Nanobody variants against a putative cupin domain-containing protein

The surface that this nanobody covers on its target, a putative cupin domain-containing protein from Pseudomonadota, is made of beta strands and their adjoining loops. It combines a run of aromatic side chains, a stretch of backbone open to hydrogen bonding, and several acidic residues. Every effect on binding described here comes from a calculation on computed structures, with nothing measured by experiment.

Target sequence: MSGNLFAGLPSAPEADEHFEQLHAGAGVRIERIVSTGQCSPPGFWYEQPDDEWVVLLSGSAQLRLADEAAPRMLRPGDWVFIPARARHRVEATDPEQVSVWLAVHLPAATV

Starting nanobody: EVQLVESGGGLVQPGGSLRLSCAASGFTFSSYAMAWYRQAPGKGRELVAGIQSSGRMLYADSVKGRFTISRDNAKNTLYLQMNSLRPEDTAVYYCAANRNSASFSPDWDHWGQGTLVTVSS

Co-folded model of the target and the binder:
Amino acid sequence: MSGNLFAGLPSAPEADEHFEQLHAGAGVRIERIVSTGQCSPPGFWYEQPDDEWVVLLSGSAQLRLADEAAPRMLRPGDWVFIPARARHRVEATDPEQVSVWLAVHLPAATV
Amino acid sequence: EVQLVESGGGLVQPGGSLRLSCAASGFTFSSYAMAWYRQAPGKGRELVAGIQSSGRMLYADSVKGRFTISRDNAKNTLYLQMNSLRPEDTAVYYCAANRNSASFSPDWDHWGQGTLVTVSS
């Protein structure tokens, strides 16, 4: 099974990000995320039970981790490891280009 | 036909706990984003917490550390554990579902009828 992460992208801005599961097995999930300028709602933070390794492949983004003083400015090729339950938010995604992310979710060490 | 049916609301004292449930049918539950919204009398509906199909969770600052959203894909059920309840948590709580929603906008595909939570001394 194969594909291209840049295929089937939206031609215009959309209200919501698009999440596509590419594969899942052995507690691991691999997904494509497509952003067309969306950001996290004001006053809201993401949190998840699994570790996440995420890379930005196109566009741009500002990712804020709750324990950091400033957002991380992401360009294509930049990746971030987000530990399980670490609070984070996306403060901006590129308003002029489609941003494509590849995220890998891994089981966190529970003991 | 898609249905979302909330339950578990009621009257509780400040500092108390409630667990809300939302039984879902008529769609592939495990592939949808799910959320809890609430609406206090005379106010607009507001997002409380969301959970994506991936398990990624989103919480409003007003409920962080007190509320926990979770889902059981085997039972097609969404939960909200509410602890340390305050009078300002009094509202009708709604379950919502959306295919691929990541923005948690109020334009969700499906909504439940709501369950009332009253927190009063």

Numbering is sequential along each chain and follows no antibody scheme. In the starting model, the binder's second complementarity-determining loop (CDR2) and nearby framework lie along the target from Gly43 to Gln48, while CDR3 reaches target Asp16, Glu17, Phe19 and Tyr46. All replacements are in the binder, and each mutant is compared with the parent, meaning the best design so far.

1. L58D/N100L changes both loops. Binder Leu58 rests against target Phe44, Trp45 and Tyr46, while binder Asn100 only grazes target Glu17, His18 and Phe19. The mutant underperforms in silico and yields no reliable model of the complex. Burying a carboxylate against aromatic rings is plausibly costly, although either replacement could be responsible.

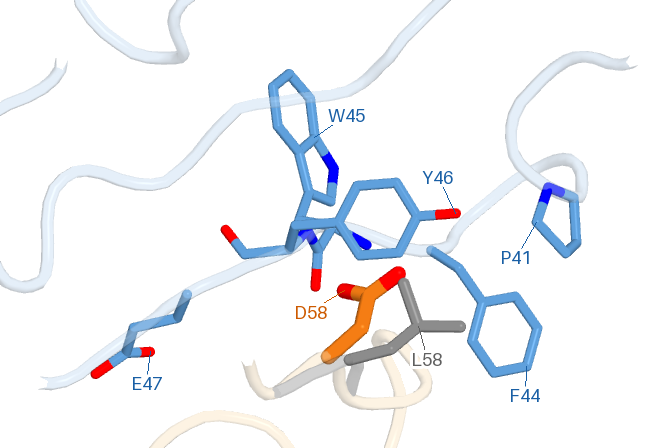
L58D laid onto the parent's pose near target Phe44, Trp45 and Tyr46, with the old side chain gray, the new one orange and target residues blue. Dashes in these pictures mark polar contacts in a single prediction; the description keeps to bonds found in a majority of the models.

2. In R56Q/Y59W, the arginine being replaced forms salt bridges with target Glu31 and Glu52, lies against Tyr46 and hydrogen bonds to Gln48. Binder Tyr59 pairs its backbone with that of target Trp45. The change is predicted to impair binding, and the binder's placement becomes uncertain. Lost charge pairing is a likely cause, though the larger ring at 59 may contribute.

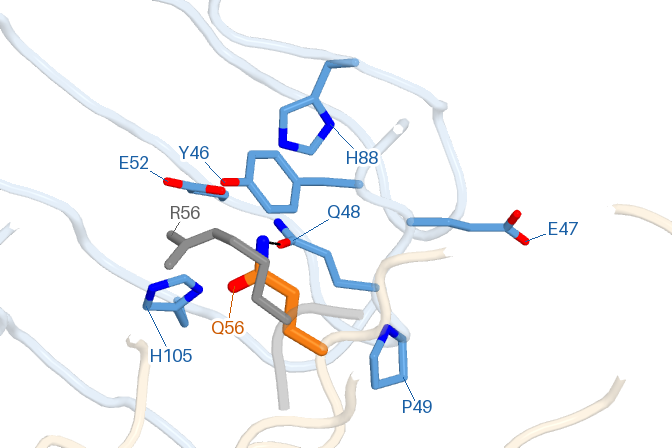
R56Q with target Tyr46, Gln48, Glu52 and His105.

3. R56S alters only the binder arginine that bridges target Glu31 and Glu52. This mutant is inferior by the score, with no dependable pose. Serine is short and neutral, so the result suggests that arginine's reach, its charge or both matter at this acidic site.

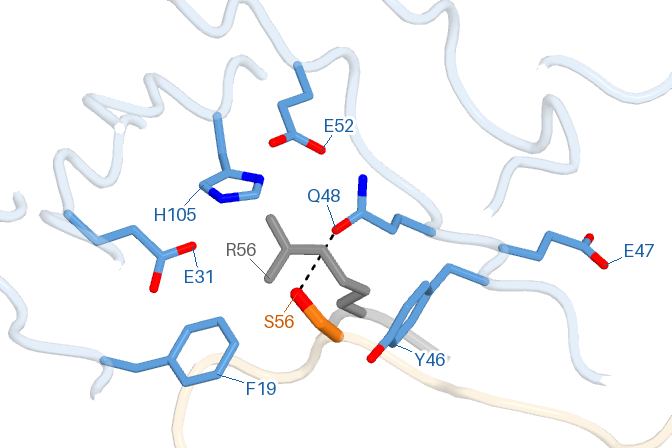
R56S beside target Glu31, Tyr46 and Glu52.

4. M57H/L58V replaces neighbors in CDR2. Binder Met57 pairs its backbone with target Glu47 and touches Gln48, and binder Leu58 covers the target's aromatic run. The modelled interface deteriorates, leaving the new contacts unresolved. Both new residues can still make backbone hydrogen bonds, so side-chain fit may be at fault, but their effects cannot be separated.

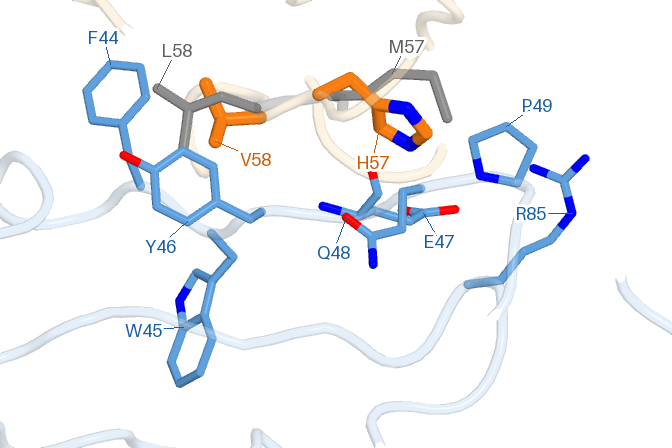
M57H/L58V laid onto the parent's pose along target Phe44 through Pro49.

5. G55Y/R56M puts a ring on binder Gly55, which skims target Glu47, Gln48 and Pro49, and exchanges the salt-bridging Arg56 for methionine. The pair underperforms in silico, and no trustworthy arrangement emerges. Methionine is long but cannot pair with a carboxylate, which may explain the loss. The tyrosine's share is unknown.

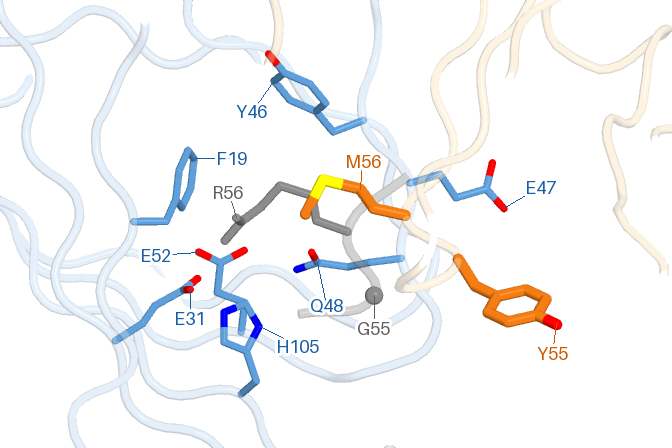
G55Y/R56M near target Glu31, Glu47, Gln48 and Glu52.

6. G55F/F104L enlarges the same lightly contacting glycine and replaces binder Phe104, which leans on target Tyr46. Predicted binding is about the same, and the parent stays. Binder Phe55 merely brushes target Gln48, as Leu104 does target Asp16 and Tyr46. Elsewhere, binder Asp61 gains a salt bridge to target Arg87, and binder Met57 loses its packing against target Glu47. Small gains and losses may cancel.

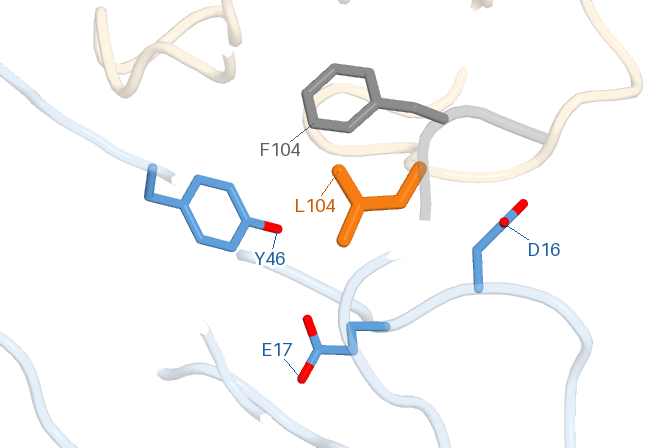
F104L with target Asp16, Glu17 and Tyr46.

7. R56Y/L58A replaces both the arginine that pairs with target Glu31 and Glu52 and the leucine over target Phe44, Trp45 and Tyr46. By the score, the mutant is inferior, and it cannot be placed with confidence. Losing the positive charge could account for this, as with R56S, but the pair does not reveal what alanine does.

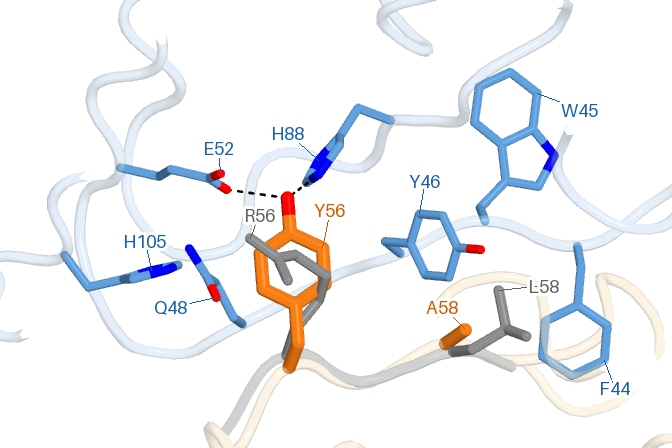
R56Y/L58A among target Phe44, Trp45, Tyr46 and Glu52.

8. L58A alone trims the leucine on the target's aromatic run. It outperforms the parent in silico and is carried forward. Binder Ala58 touches only target Tyr46. Binder Met57 shifts its packing from target Glu47 to Pro49, binder Asp61 forms a salt bridge with target Arg87, and binder Asn100 meets target Asp16, while binder Arg56 gives up its hydrogen bond to target Gln48. The smaller side chain probably lets the binder settle differently. This also points to R56Y as the liability in mutant 7.

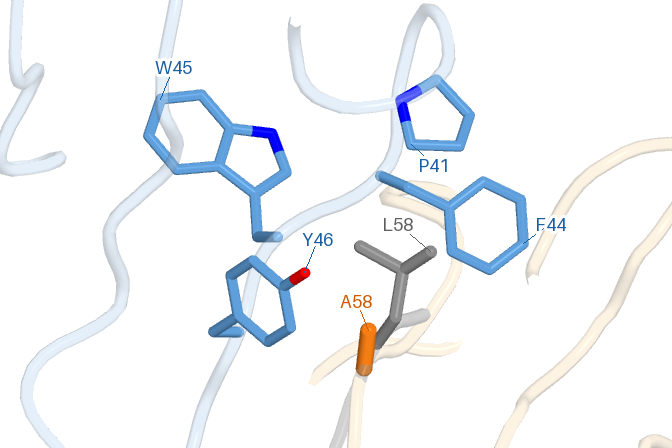
L58A facing target Pro41, Phe44, Trp45 and Tyr46.

9. R56M is made in the new parent, where binder Arg56 bridges target Glu31 and Glu52, lies against Phe19 and Tyr46, and hydrogen bonds to His105. The modelled interface deteriorates sharply, with no credible pose remaining. A long nonpolar chain apparently cannot stand in for the charged, hydrogen-bonding guanidinium group.

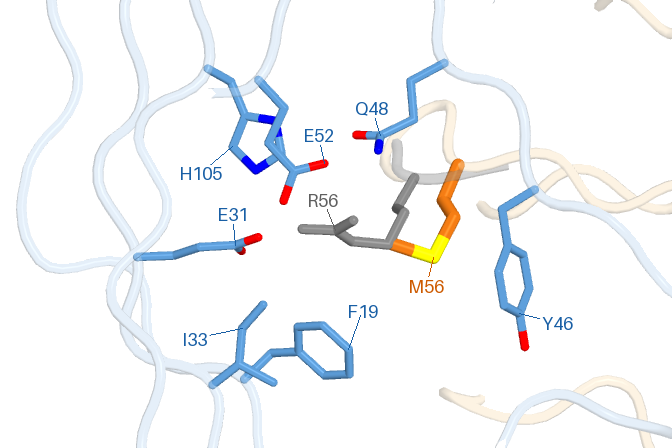
R56M amid target Phe19, Glu31, Tyr46, Glu52 and His105.

10. Y59R replaces a binder tyrosine that pairs its backbone with target Trp45 and rests on Glu47. It is predicted to impair binding severely, and the complex is left undefined. Arginine might seem a good partner for the glutamate, but a nearby opposite charge guarantees nothing. Lost ring packing is one possibility, though the contacts do not establish a cause.

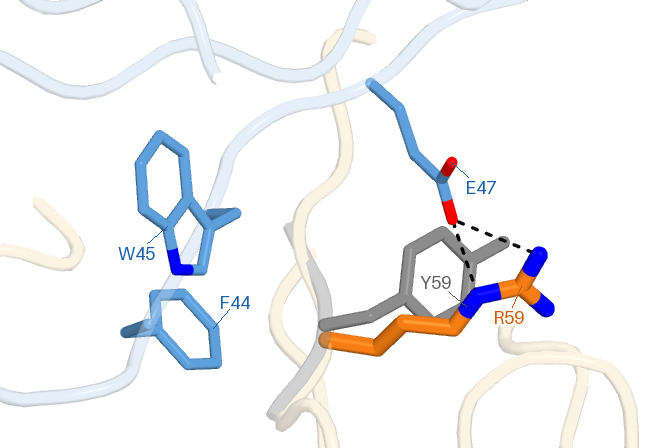
Y59R beside target Phe44, Trp45 and Glu47.

11. R56N substitutes a short amide for the arginine that reaches target Glu31 and Glu52. The mutant underperforms in silico. Binder Asn56 hydrogen bonds to target Arg29 and Glu31 and touches Gln48, and binder Ser103 gains contact with target Asp16. Neutral hydrogen bonds seem sufficient to keep a defined pose without making up for the salt bridges.

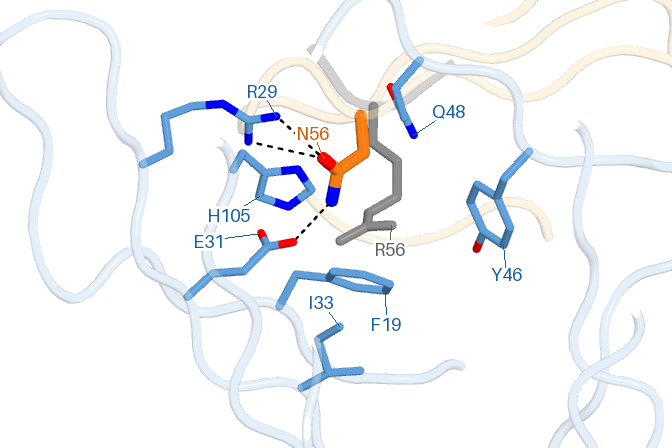
R56N with target Arg29, Glu31 and Gln48.

12. Y59V places a small, branched side chain where binder Tyr59 runs alongside target Trp45 and Glu47. It is far inferior by the score and gives no reliable geometry. Valine generally suits strands, so the ability to pair backbones appears insufficient at this position in this parent.

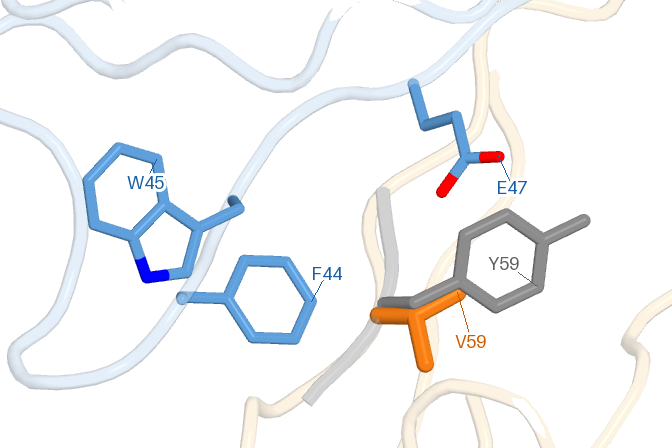
Y59V next to target Phe44, Trp45 and Glu47.

13. R56T/A58K removes the arginine from the target's glutamates and puts lysine where binder Ala58 meets target Tyr46. The modelled interface deteriorates greatly, and its contacts cannot be assigned. Lost salt bridges and crowding at 58 are both plausible causes. Preserving the loop's net charge is evidently not enough.

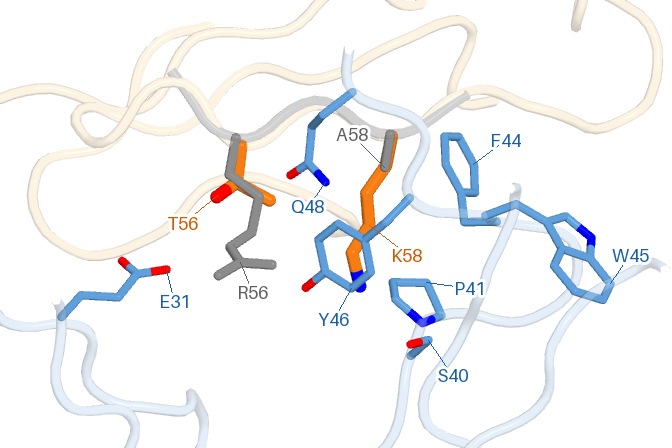
R56T/A58K laid onto the parent's pose near target Glu31, Phe44 and Tyr46.

14. N100K/S101Q alters CDR3, where binder Asn100 hydrogen bonds to target Asp16 and binder Ser101 has no consistent partner. The pair is predicted to improve binding and becomes the parent. Lys100 forms a salt bridge with target Asp16, and Gln101 lies against target Phe19. Binder Asp61 adds packing with target Gly43 and Trp45, as does binder Phe104 with target Ser40. Charge pairing and longer reach may both help, but neither replacement is tested alone.

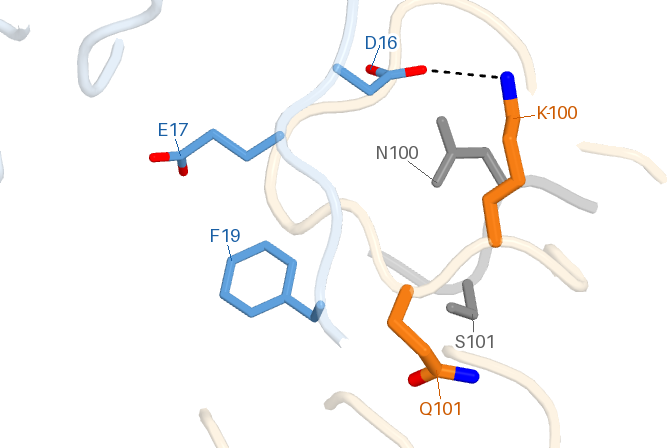
N100K/S101Q with target Asp16, Glu17 and Phe19.

15. Q52I makes binder Gln52, which touches target Phe19, nonpolar and branched. In silico, it underperforms. Ile52 keeps that contact and binder Met57 gains a backbone hydrogen bond to target Gln48, but binder Phe104 loses contact with target Ser40 and Pro41. The branched side chain may displace CDR3, so a locally sensible replacement could carry a cost elsewhere.

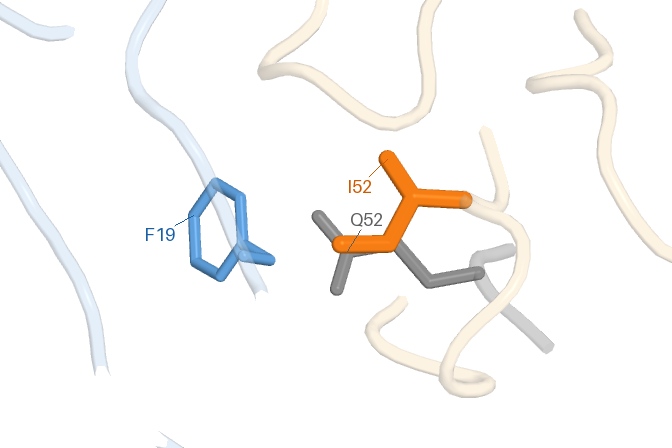
Q52I beside target Phe19.

16. S103L/S105T changes two lightly engaged binder serines: Ser103 grazes target Phe19 and Tyr46, and Ser105 grazes target Asp16. The mutant is superior by the score, and both replacements are kept. Thr105 hydrogen bonds to target Asp16, whereas Leu103 makes no persistent contact with the target. Threonine's methyl group may help orient its hydroxyl, although an effect of leucine on loop shape cannot be excluded.

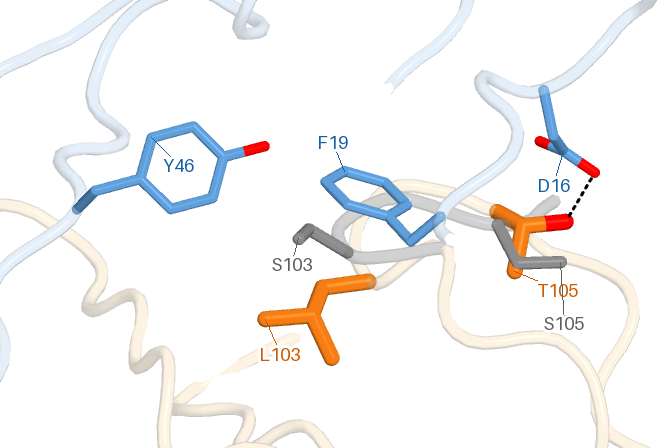
S103L/S105T near target Asp16, Phe19 and Tyr46.

17. S54M/Y59K replaces binder Ser54, which hydrogen bonds to target Arg29 through both backbone and side chain, and binder Tyr59, beside target Trp45 and Glu47. The score is essentially unchanged, so the parent stands. Both positions keep their backbone bonds. Met54 trades the side-chain bond for packing against target Glu31, and Lys59 lacks the packing on target Glu47. The contacts do not explain why lysine is tolerated when arginine is not; the different parent or Met54 may matter.

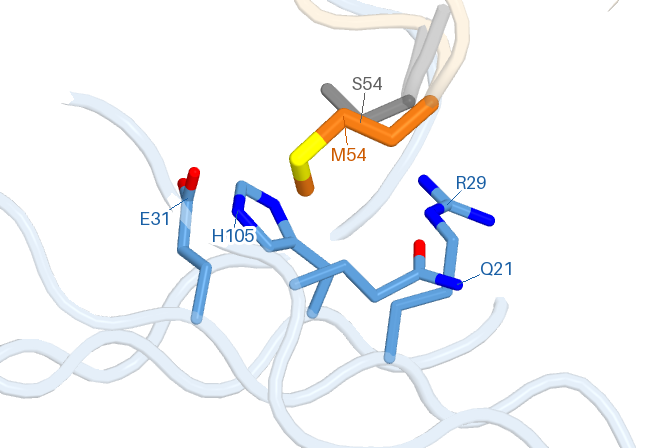
S54M with target Gln21, Arg29, Glu31 and His105.

18. Y59D/F104W exchanges the tyrosine on target Glu47 and enlarges binder Phe104, now nestled among target Ser40, Pro41, Phe44 and Tyr46. The mutant roughly matches the parent in silico and is not adopted. Asp59 retains the backbone pairing and forms a salt bridge with target Arg87, but sits near the like charge of target Glu47. Trp104 preserves the packing and adds a hydrogen bond to target Tyr46. Repulsion may offset the new attractions.

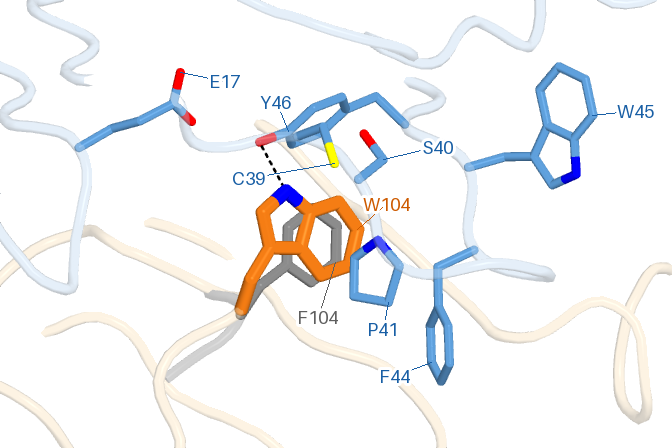
F104W among target Ser40, Pro41, Phe44 and Tyr46.

19. M57E/Q101N changes binder Met57, which pairs its backbone with target Glu47 and touches Pro49, and shortens binder Gln101 on target Phe19. The modelled interface holds about level, and the parent is retained. Glu57 keeps the backbone bond and lies against target Gln48 and Pro49, while Asn101 still reaches target Phe19. Among other small shifts, the backbone bond to target Arg29 passes from binder Ser54 to Ser53. The main contacts survive, which probably explains the tolerance.

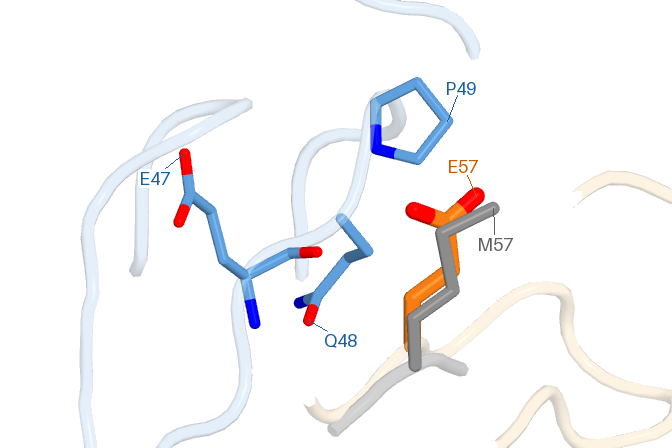
M57E alongside target Glu47, Gln48 and Pro49.

The best design overall is mutant 16, which carries L58A/N100K/S101Q/S103L/S105T. It is far superior to the starting nanobody by the score, and its interface is predicted with confidence.

Final sequence: EVQLVESGGGLVQPGGSLRLSCAASGFTFSSYAMAWYRQAPGKGRELVAGIQSSGRMAYADSVKGRFTISRDNAKNTLYLQMNSLRPEDTAVYYCAANRKQALFTPDWDHWGQGTLVTVSS

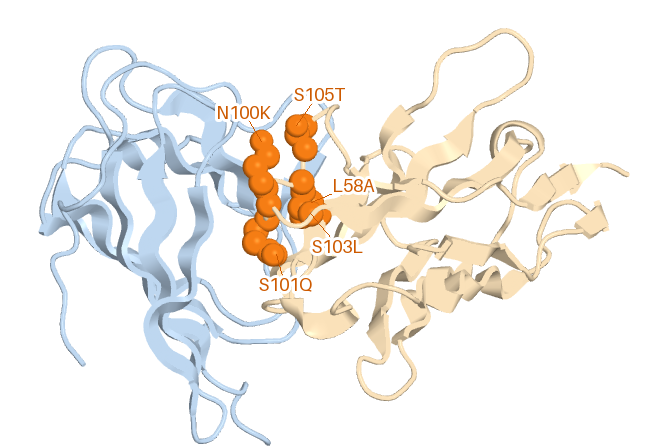
The whole final complex, with the target pale blue, the binder pale orange and side chains that differ from the start as orange spheres.

Against this target, the predictions favor a CDR2 that pairs its backbone, at binder positions 57 and 59, with target Glu47 and Trp45. Binder position 56 needs arginine, which reaches target Glu31 and Glu52; every mutant that replaces it scores worse. At binder position 58, facing the aromatic run, alanine is preferred to leucine. Tyrosine is the safest choice at 59, although lysine and aspartate are tolerated alongside other replacements. Around this core, binder Ser54 hydrogen bonds to target Arg29, framework Leu47 and Ala60 cover target Phe44, and framework Asp61 pairs with target Arg87.

In CDR3, the predictions favor a positive charge and a hydrogen-bond donor near target Asp16, supplied by Lys100 and Thr105, and an amide side chain at 101 against target Phe19. These preferences, like Leu103, rest on paired replacements. Either phenylalanine or tryptophan at binder position 104 fits against target Ser40, Pro41, Phe44 and Tyr46. The binder changes to avoid are neutral residues at 56, arginine or valine at 59, isoleucine at 52 and, less certainly, charged side chains at 58.